The site on YjbR, a protein from Allokutzneria, posed a mixed chemical problem. It combined aromatic rings that needed nonpolar partners, glycine-rich backbone that offered little beyond hydrogen bonds, and charges of both signs close together. The binder was an antibody Fv. Every structure and outcome here came from a structural model, so the effects are plausible predictions that no experiment has verified.

Target sequence: MPLSSAVRQRCRAFLPPNEALHYLFPAMASADRYGGSFGVIVAVTERKVVVLACSPFSHDRPESVWAEHPRATELGPVETGAGPTITLGDLVMEFDDEYVAVVCAADAELSGDYAMPPDPLPDL

Starting design: VH: EVQLVQSGAEVKKPGESLKISCKGSGYGFILPNAGWVRQMPGKGLEWMGIIVVESGRTRYSPSFQGQVTISADKSISTAYLQWSSLKASDTAMYYCARLVSESPDSKTLIWGQGTMVTVSS VL: DIQMTQSPSTLSASVGDRVTITCRASQSIYDGLAWYQQRPGKAPKLLIYKASSLESGVPSRFSGSGSGTEFTLTISSLQPDDFATYYCQHADADDESVTFGQGTKVEIK

Here is the predicted structure of the unmutated complex.
């Protein structure tokens, strides 16, 4: 399901106001030291990749910046076992099939392939 | 495996203050949130509230709002539950619990071992 | 505010019996229900999440079913270790609260 304009606006509160937000997708993240899964939203701006940690009760309510990475950071490769996953920093992130295209679009932008839509992909 | 380790059992008198703790064990552990659950002797489980450790944001169950304080120290991955003036009716087992997402719609708890608090003259 | 109602409150059973415990939510919670077992003096232990998913290491005699407002926990053949209290649980995103059922104590007949 597409992330609503309300969710996008909430994410913008954690980003510099003049920095273009190019891609946005939700995921379930885990790390060895965390011991369990938590909700994140990954925001790809013109300058960086920001991992926003969500409310423990809701995956559409970002509450803090978990990590930031340079924009040049590749999100993929997407592993396709039981569901699509990527590894970003020390986080393993699982996301719905509908966001594979968003991840691929973000990485294609790094190589100069700009065939991606100008707005975030729909949730479906 | 990450465990939540709670402070030891407490025996207190009415009117005394108390602060009990819940610490995530393990090298480099990050405690993202901590909730507290009361279980009075022979009774069920009652949600008291939660703290989001990074921000310090708390959310209390209505029946516990103003009755206890939930706090955290993120530098040592520790959450706290405290009373300013204990009552005999505070005698209970207190569990800390971390909320974990299984899916967007399904959240579960990882439990500490519990802290028995006994308040009597 | 979502309320969880368990039934029965107490259940007497023998080893080998099939036991069914129900949990009703005051409004739809989709599949957002967990089941816990609590033995005396111990912390609750997760059995079932997402209404029907069995937690790793939990015996297959435990199963969960239901969605929306009506949920069941079934023990197909009760074992001595299963005499305990069982709780259902939901976490509500709107209220940012966790709600438990009142519990079902399974006692030896």
């Amino acid at each position: 399901m597409p992330l609503s304009s309300a969710v996008r606006q909430r994410c913008r509160a954690f980003l510099p106001p003049n920095e273009a937000l190019h891609y946005l997708f939700p995921a379930m993240a885990s790390a060895d030291r965390y011991g369990g899964s938590f909700g994140v939203i990954v925001a790809v701006t013109e300058r960086k990749v920001v991992v926003l940690a969500c409310s423990p009760f809701s995956h559409d309510r970002p509450e803090s910046v978990w990590a930031e990475h340079p924009r040049a950071t590749e999100l993929g490769p997407v592993e396709t076992g039981a569901g699509p996953t990527i590894t970003l920093g020390d986080l393993v992130m699982e996301f719905d099939d509908e966001y594979v295209a968003v991840v691929c679009a973000a990485d294609a932008e790094l190589s100069g392939d700009y065939a991606m839509p100008p707005d975030p992909l729909p949730d479906l | 495996e990450v465990q939540l380790v709670q402070s030891g059992a407490e025996v207190k008198k009415p009117g005394e203050s108390l602060k009990i703790s819940c610490k995530g064990s393990g090298y480099g552990f990050i405690l993202p949130n901590a909730g507290w659950v009361r279980q009075m002797p022979g009774k069920g489980l009652e949600w008291m509230g939660i703290i989001v450790v990074e921000s310090g944001r708390t959310r209390y169950s209505p029946s516990f709002q103003g009755q206890v304080t939930i706090s955290a120290d993120k530098s040592i991955s520790t959450a706290y539950l405290q009373w300013s003036s204990l009552k005999a009716s505070d005698t209970a087992m207190y569990y800390c619990a971390r909320l974990v997402s299984e899916s967007p719609d399904s959240k579960t708890l990882i439990w500490g071992q519990g802290t028995m608090v006994t308040v009597s003259s | 505010d979502i309320q969880m109602t368990q039934s029965p409150s107490t259940l007497s059973a023998s080893v080998g019996d099939r036991v069914t415990i129900t949990c009703r939510a005051s409004q739809s919670i989709y599949d957002g229900l967990a089941w816990y077992q609590q033995r005396p003096g111990k912390a609750p232990k997760l059995l079932i999440y997402k209404a029907s998913s069995l937690e790793s290491g939990v015996p297959s005699r435990f199963s969960g079913s239901g969605s929306g407002t009506e949920f069941t926990l079934t023990i197909s053949s009760l074992q001595p270790d299963d005499f305990a209290t069982y709780y259902c649980q939901h976490a509500d995103a709107d209220d940012e609260s966790v709600t438990f059922g009142q519990g079902t104590k399974v006692e030896i007949k």

Numbering runs sequentially along each chain. Binder residues carry the label VH or VL, and unlabelled residues belong to the target. Each trial was built on the current lead, initially the starting design, and compared with it.

## Trial 1

The changes were VH E54D, VH L99F and VL S97G. In CDR-H3, VH L99 had rested against P56 and F57, while VH E54 grazed S64 and VL S97 grazed F57. The variant ranked worse. VH D54 hydrogen-bonded to S64 and reached W66, and VH F99 kept the leucine's partners, but VH V100 lost G36 and VH S101 lost M28 and S37. The bulkier ring may have displaced its neighbors in the loop.

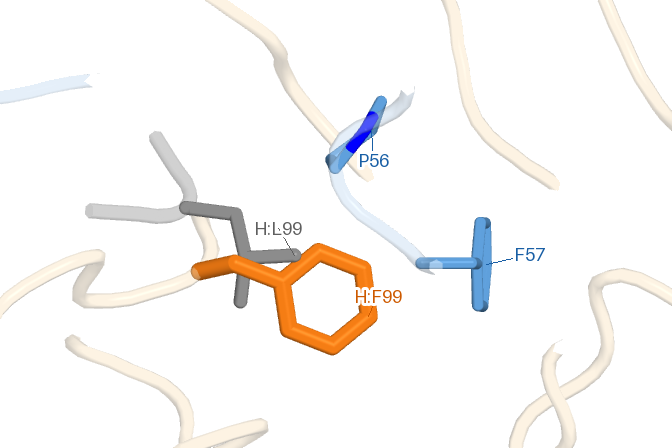
VH L99F is shown near P56 and F57, with the old side chain gray, the new one orange and target residues blue. Here and below, any dashes link polar atoms that lie close in one sampled model; the description keeps to bonds found in a majority of the models.

## Trial 2

VH I50V shortened a CDR-H2 side chain touching F57, and VH S103G removed one at the fringe of M28 and H59. Predicted binding was about the same, and the current lead stayed. Valine still reached F57, suggesting that the extra carbon mattered little, and the serine had little contact to lose.

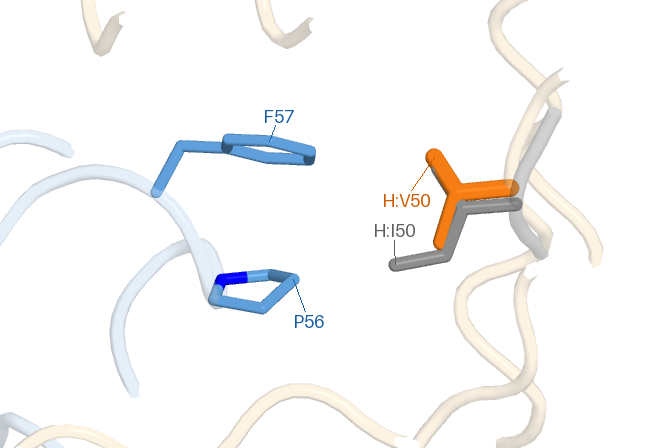
VH I50V is drawn with P56 and F57.

## Trial 3

This trial combined VH I30E, VH N33V and VH R98M. VH I30 had lain against R33 and W66, VH N33 had touched P56, and VH R98 had hydrogen-bonded to the backbone of Y34 and G35. Computed binding went down sharply, and the model could not place the binder reliably. Methionine cannot donate arginine's hydrogen bonds, and glutamate put charge beside an aromatic ring, so either could have contributed.

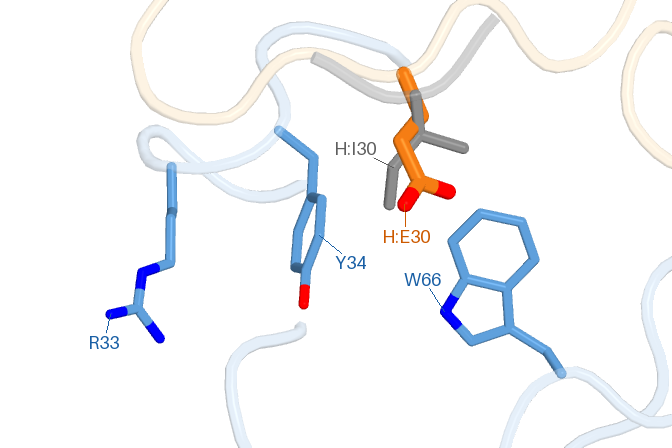
VH I30E appears beside R33, Y34 and W66.

## Trial 4

VH V100R, VH S101D and VH E102I rewrote part of CDR-H3. VH V100 had touched G36, and VH E102 had brushed M28. VH S101 had contacted M28, hydrogen-bonded to H59 and paired backbones with S37. The ranking hardly moved, so nothing was kept. VH D101 held M28 and the H59 bond without the S37 pairing, while the other new residues found no lasting partner. A short polar side chain apparently could cover much of serine's role.

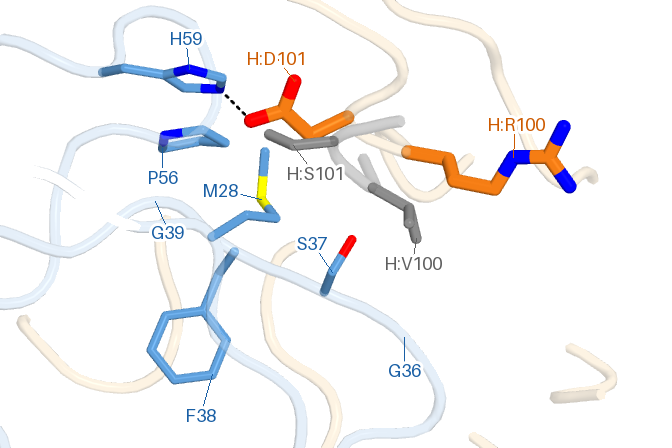
VH S101D and VH V100R are shown with M28, G36, S37 and H59.

## Trial 5

In CDR-H2, VH V52R replaced a valine lying against P56, and VH E54H replaced the glutamate near S64. Predicted binding was far weaker, with no dependable docking. A long, charged arginine probably fitted poorly where a compact side chain had met the proline ring, though the histidine was not tested separately.

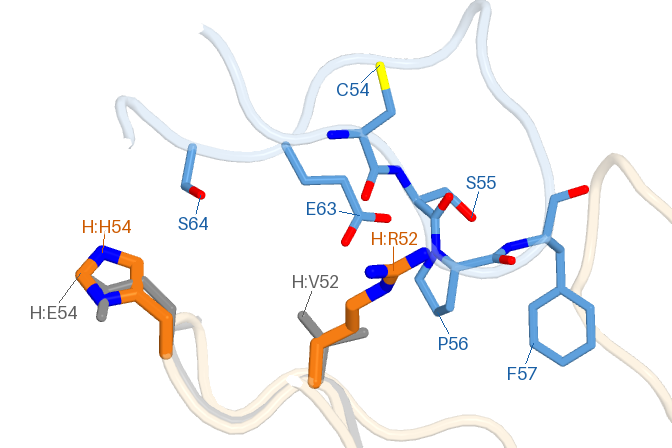
VH V52R and VH E54H are overlaid on the earlier pose near P56, E63 and S64.

## Trial 6

VH G28P altered a CDR-H1 residue just within reach of R33, and VH S101T added a methyl group to the serine contacting M28, S37 and H59. This variant ranked far worse, and its placement was uncertain. Proline restricts the backbone and threonine branches close to it, so either loop may have lost a useful shape.

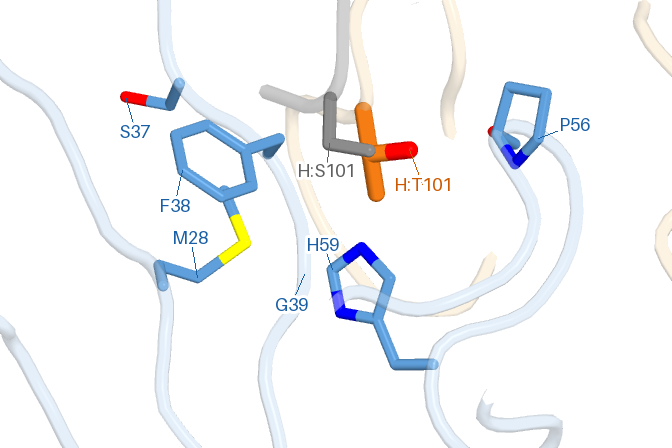
VH S101T is superimposed on the earlier pose with M28, S37 and H59.

## Trial 7

VH R98L replaced the arginine bonded to Y34 and G35, alongside VL E96H. In CDR-L3, VL E96 had hydrogen-bonded to S55, leaned on F57 and formed a salt bridge with R61, despite the nearby negative E63. Computed binding fell steeply, and no clear arrangement emerged. Removing polar attachments on both chains at once was a likely cause.

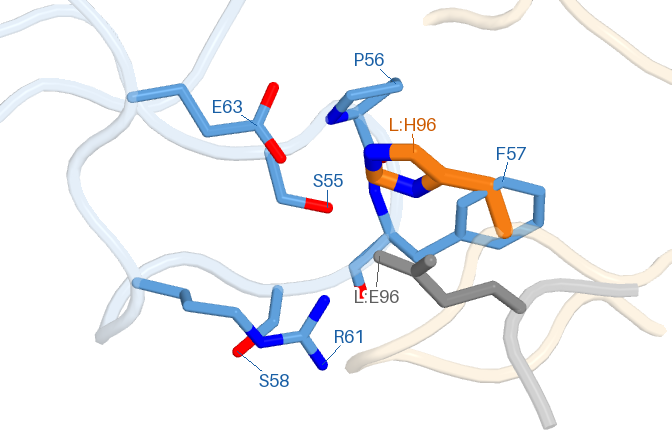
VL E96H is laid onto the earlier pose beside S55, F57, R61 and E63.

## Trial 8

The changes were VH P104N, VL A91F and VL E96R. The proline had skirted H59, the alanine had touched F57, and the glutamate had engaged S55, F57 and R61. The design ranked much worse and lacked a trustworthy pose. Arginine might have complemented E63, but would also have faced the positive R61, while phenylalanine may have crowded F57.

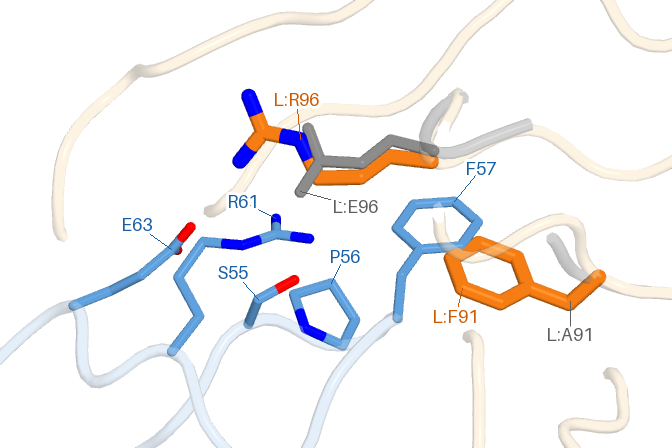
VL E96R and VL A91F are overlaid on the earlier pose with S55, F57, R61 and E63.

## Trial 9

VH I30L rearranged the side chain against R33 and W66, and VL E96V replaced the glutamate bonded to S55 and R61. Predicted binding became much weaker, leaving the complex poorly defined. Valine could make neither polar bond, which seemed the likelier explanation, although leucine's different shape could also have mattered.

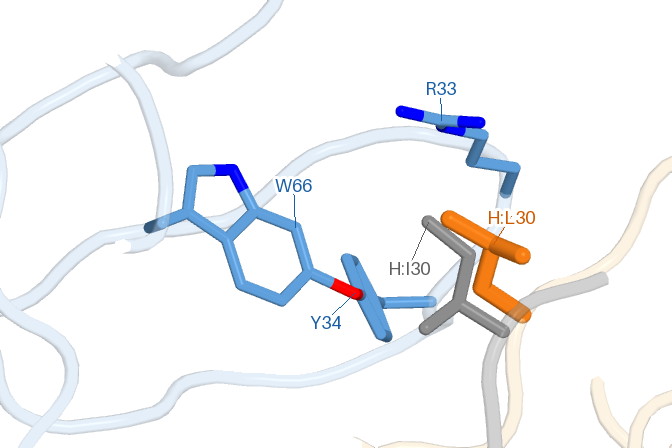
VH I30L is drawn beside R33, Y34 and W66.

## Trial 10

VH S101Y put a large ring in place of the serine by M28, S37 and H59, while VL E96I removed the acid by S55 and R61. Down went computed binding, by a wide margin, and the model settled on no pose. Tyrosine may have been too large, and isoleucine offered no hydrogen-bonding group.

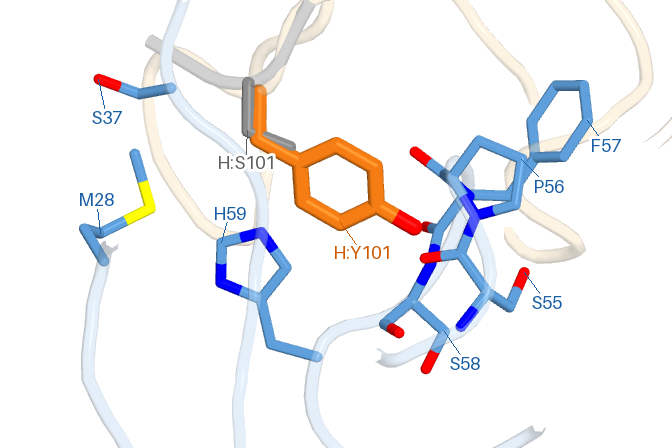
VH S101Y is superimposed on the earlier pose near M28, S37 and H59.

## Trial 11

VH R98G, VH I110T and VL V98R came together. The arginine had bonded to Y34 and G35, the isoleucine had skimmed G35, and the valine had sat against F57. The result ranked far worse, with no reliable binding geometry. Losing the backbone hydrogen bonds and bringing charge against F57 were both plausible causes.

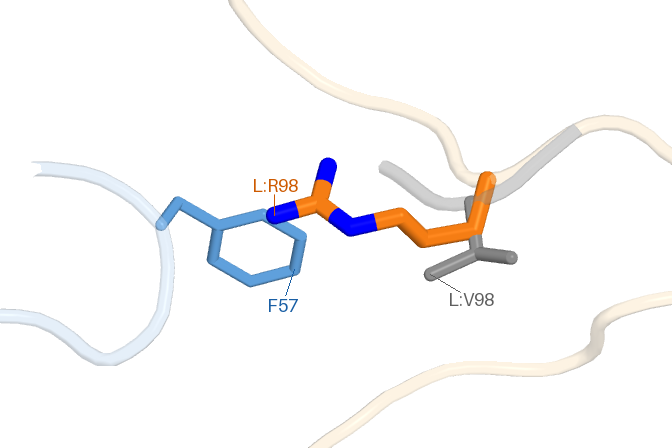
VL V98R is laid onto the earlier pose next to F57.

## Trial 12

VH R98K changed the residue bonded to Y34 and G35, and VH L99I changed the one against P56 and F57. Predicted binding was stronger, and this variant became the current lead. Both new residues kept their predecessors' partners. Unlike methionine, leucine or glycine, lysine could still donate hydrogen bonds to backbone carbonyls. That may explain why it was tolerated, but these contacts did not explain the gain.

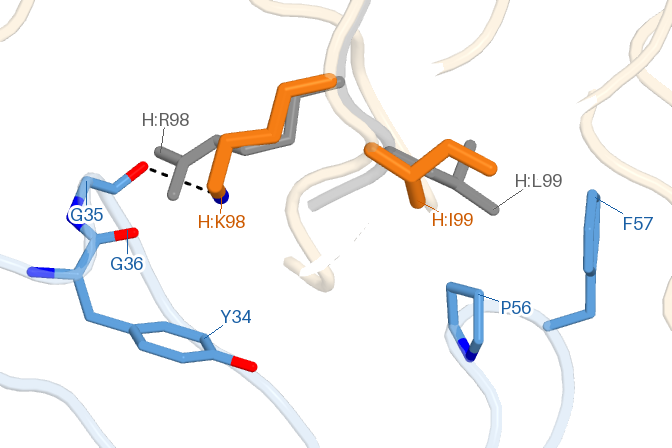
VH R98K and VH L99I are shown with Y34, G35, P56 and F57.

## Trial 13

The changes were VH Y27L, VH S101T and VL A91S. The tyrosine had no persistent target contact, the serine had bonded to S37 and H59, and the alanine had touched F57. Computed binding dropped heavily. VH L27 grazed D32 and VL S91 still met F57, while VH T101 kept S37 and touched M28 but lost the H59 bond. CDR-H1 contacts also shifted: VH F29 left R33 and Y34, and VH I30 lost a backbone bond to R33. Threonine again came under suspicion, without being isolated.

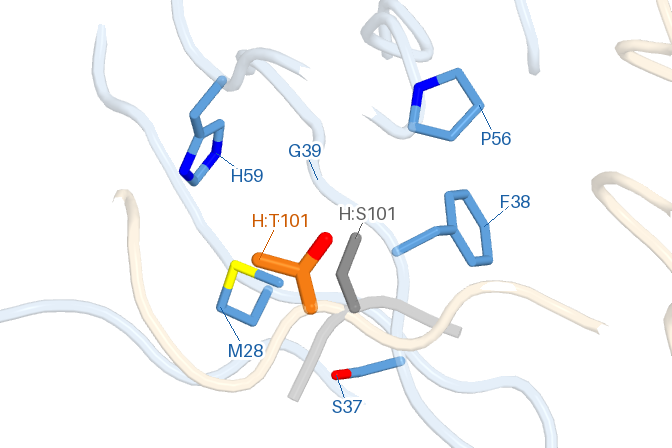
VH S101T appears with M28, S37 and H59.

## Trial 14

VH E54R reversed the charge of a residue now resting on S64, and VL S97K lengthened one at the edge of F57. The pair ranked worse. VH R54 lay against W66 and hydrogen-bonded to its backbone, while the lysine remained peripheral. However, VH F29 and VH I30 lost the same contacts as in trial 13, which may have outweighed the new bond.

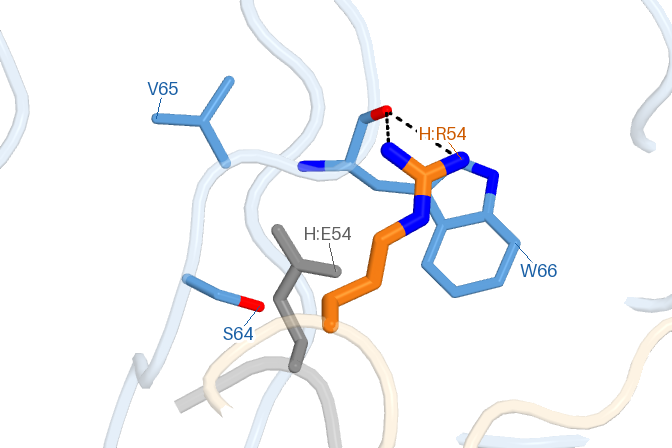
VH E54R is drawn with S64, V65 and W66.

## Trial 15

VH E54L, VH E102V and VL E96M each removed a glutamate. The first had touched S64, the second had brushed M28, and the third had bonded to S55 and contacted F57. Predicted binding was far weaker, and the docking was unresolved. Every replacement of VL E96 had now accompanied such a collapse, suggesting a need for its carboxylate, though other changes were always present.

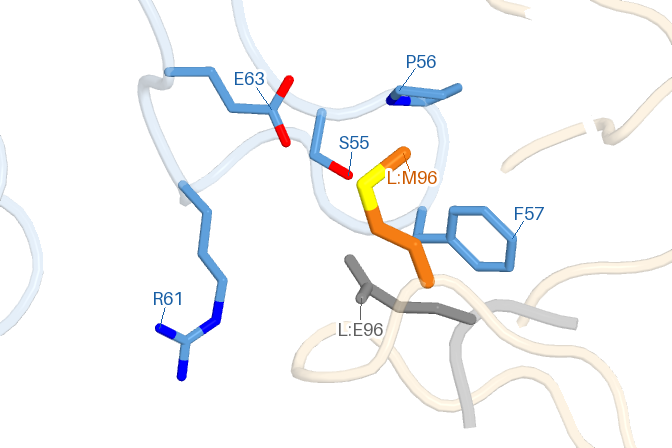
VL E96M is overlaid on the earlier pose beside S55, F57, R61 and E63.

## Trial 16

This trial joined VH F29Y, VH P32L and VH K107R. The phenylalanine had contacted R33 and Y34, the proline had touched Y34, and the lysine had lain against F57 while bonding to H59. Computed binding went up, making this the current lead. VH Y29 kept the same partners, and VH L32 reached F38 and W66 as well as Y34. VH R107 stayed against F57 and traded the H59 bond for backbone bonds to P56 and F57. Fuller coverage of the aromatic patch and the new backbone bonds may both have helped.

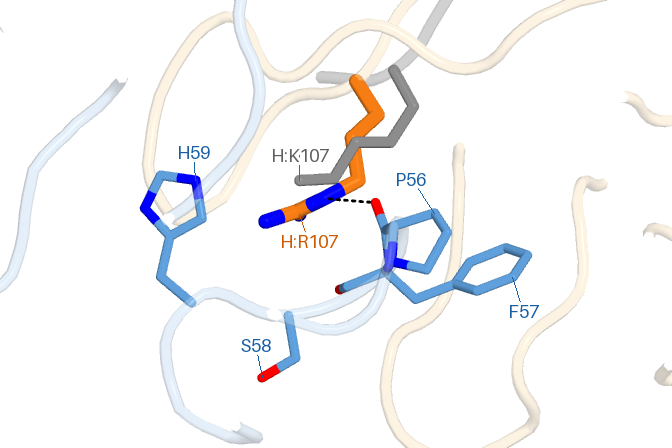
VH K107R is shown with P56, F57 and H59.

## Trial 17

The changes were VH E54R, VH S55T and VH E102K. In the current lead, neither VH E54 nor VH S55 held a consistent contact, and VH E102 only skimmed M28. The variant ranked better and was kept. VH R54 lay against W66 and bonded to the backbone of V65 and W66. VH T55 grazed E63 and S64, and VH K102 stayed marginal. Elsewhere, VH Q3 gained a bond to G35, while VH Y29 left R33. Since VH E54R had also appeared in trial 14, any benefit probably depended on the accompanying changes or the remodelled lead.

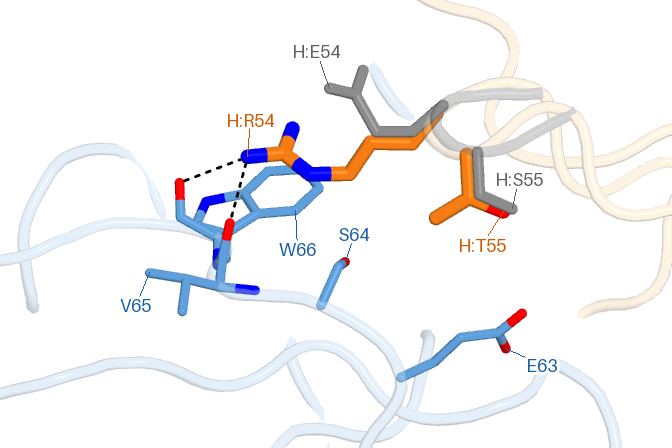
VH E54R and VH S55T appear with E63, S64, V65 and W66.

## What the predictions favored

The design from trial 17 was the overall best, ranking far better than the start with a confidently modelled interface. It carried VH F29Y, P32L, E54R, S55T, R98K, L99I, E102K and K107R, all on the heavy chain.

Final design: VH: EVQLVQSGAEVKKPGESLKISCKGSGYGYILLNAGWVRQMPGKGLEWMGIIVVRTGRTRYSPSFQGQVTISADKSISTAYLQWSSLKASDTAMYYCAKIVSKSPDSRTLIWGQGTMVTVSS VL: DIQMTQSPSTLSASVGDRVTITCRASQSIYDGLAWYQQRPGKAPKLLIYKASSLESGVPSRFSGSGSGTEFTLTISSLQPDDFATYYCQHADADDESVTFGQGTKVEIK

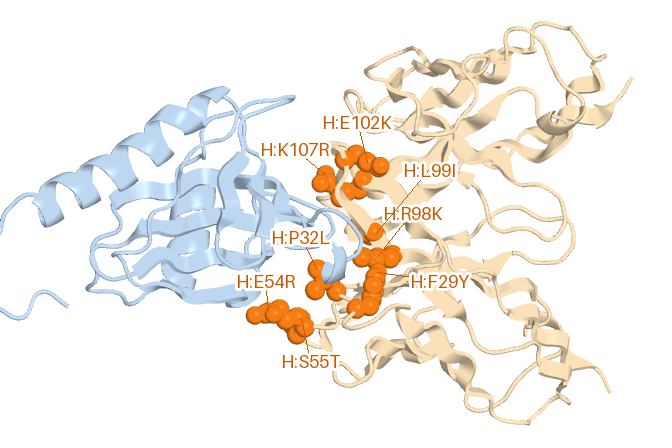
The whole final complex is shown with the target pale blue, the binder pale orange and side chains that differ from the start as orange spheres.

The predictions favored compact nonpolar side chains around P56 and F57, supplied by VH I50, VH V52, VH I99 and VL A91. The aromatic patch of Y34, F38 and W66 suited the hydrophobic cover of VH Y29, VH I30 and VH L32. Exposed backbone favored long, positive hydrogen-bond donors: VH K98 at Y34 and G35, VH R107 at F57 and, in the final context, VH R54 at V65 and W66.

The polar positions favored a short hydrogen-bonding residue at VH 101 facing H59, and glutamate at VL 96 facing S55. In the final model, VL D94 paired with R61 and VH R57 with E63.

Because changes always came in groups, the cautions were inferences. The predictions argued against replacing VL E96, stripping the donor from VH 98, putting threonine or tyrosine at VH 101, and crowding P56 and F57 with bulky or charged residues at VH 52, VH 99, VL 91 or VL 98.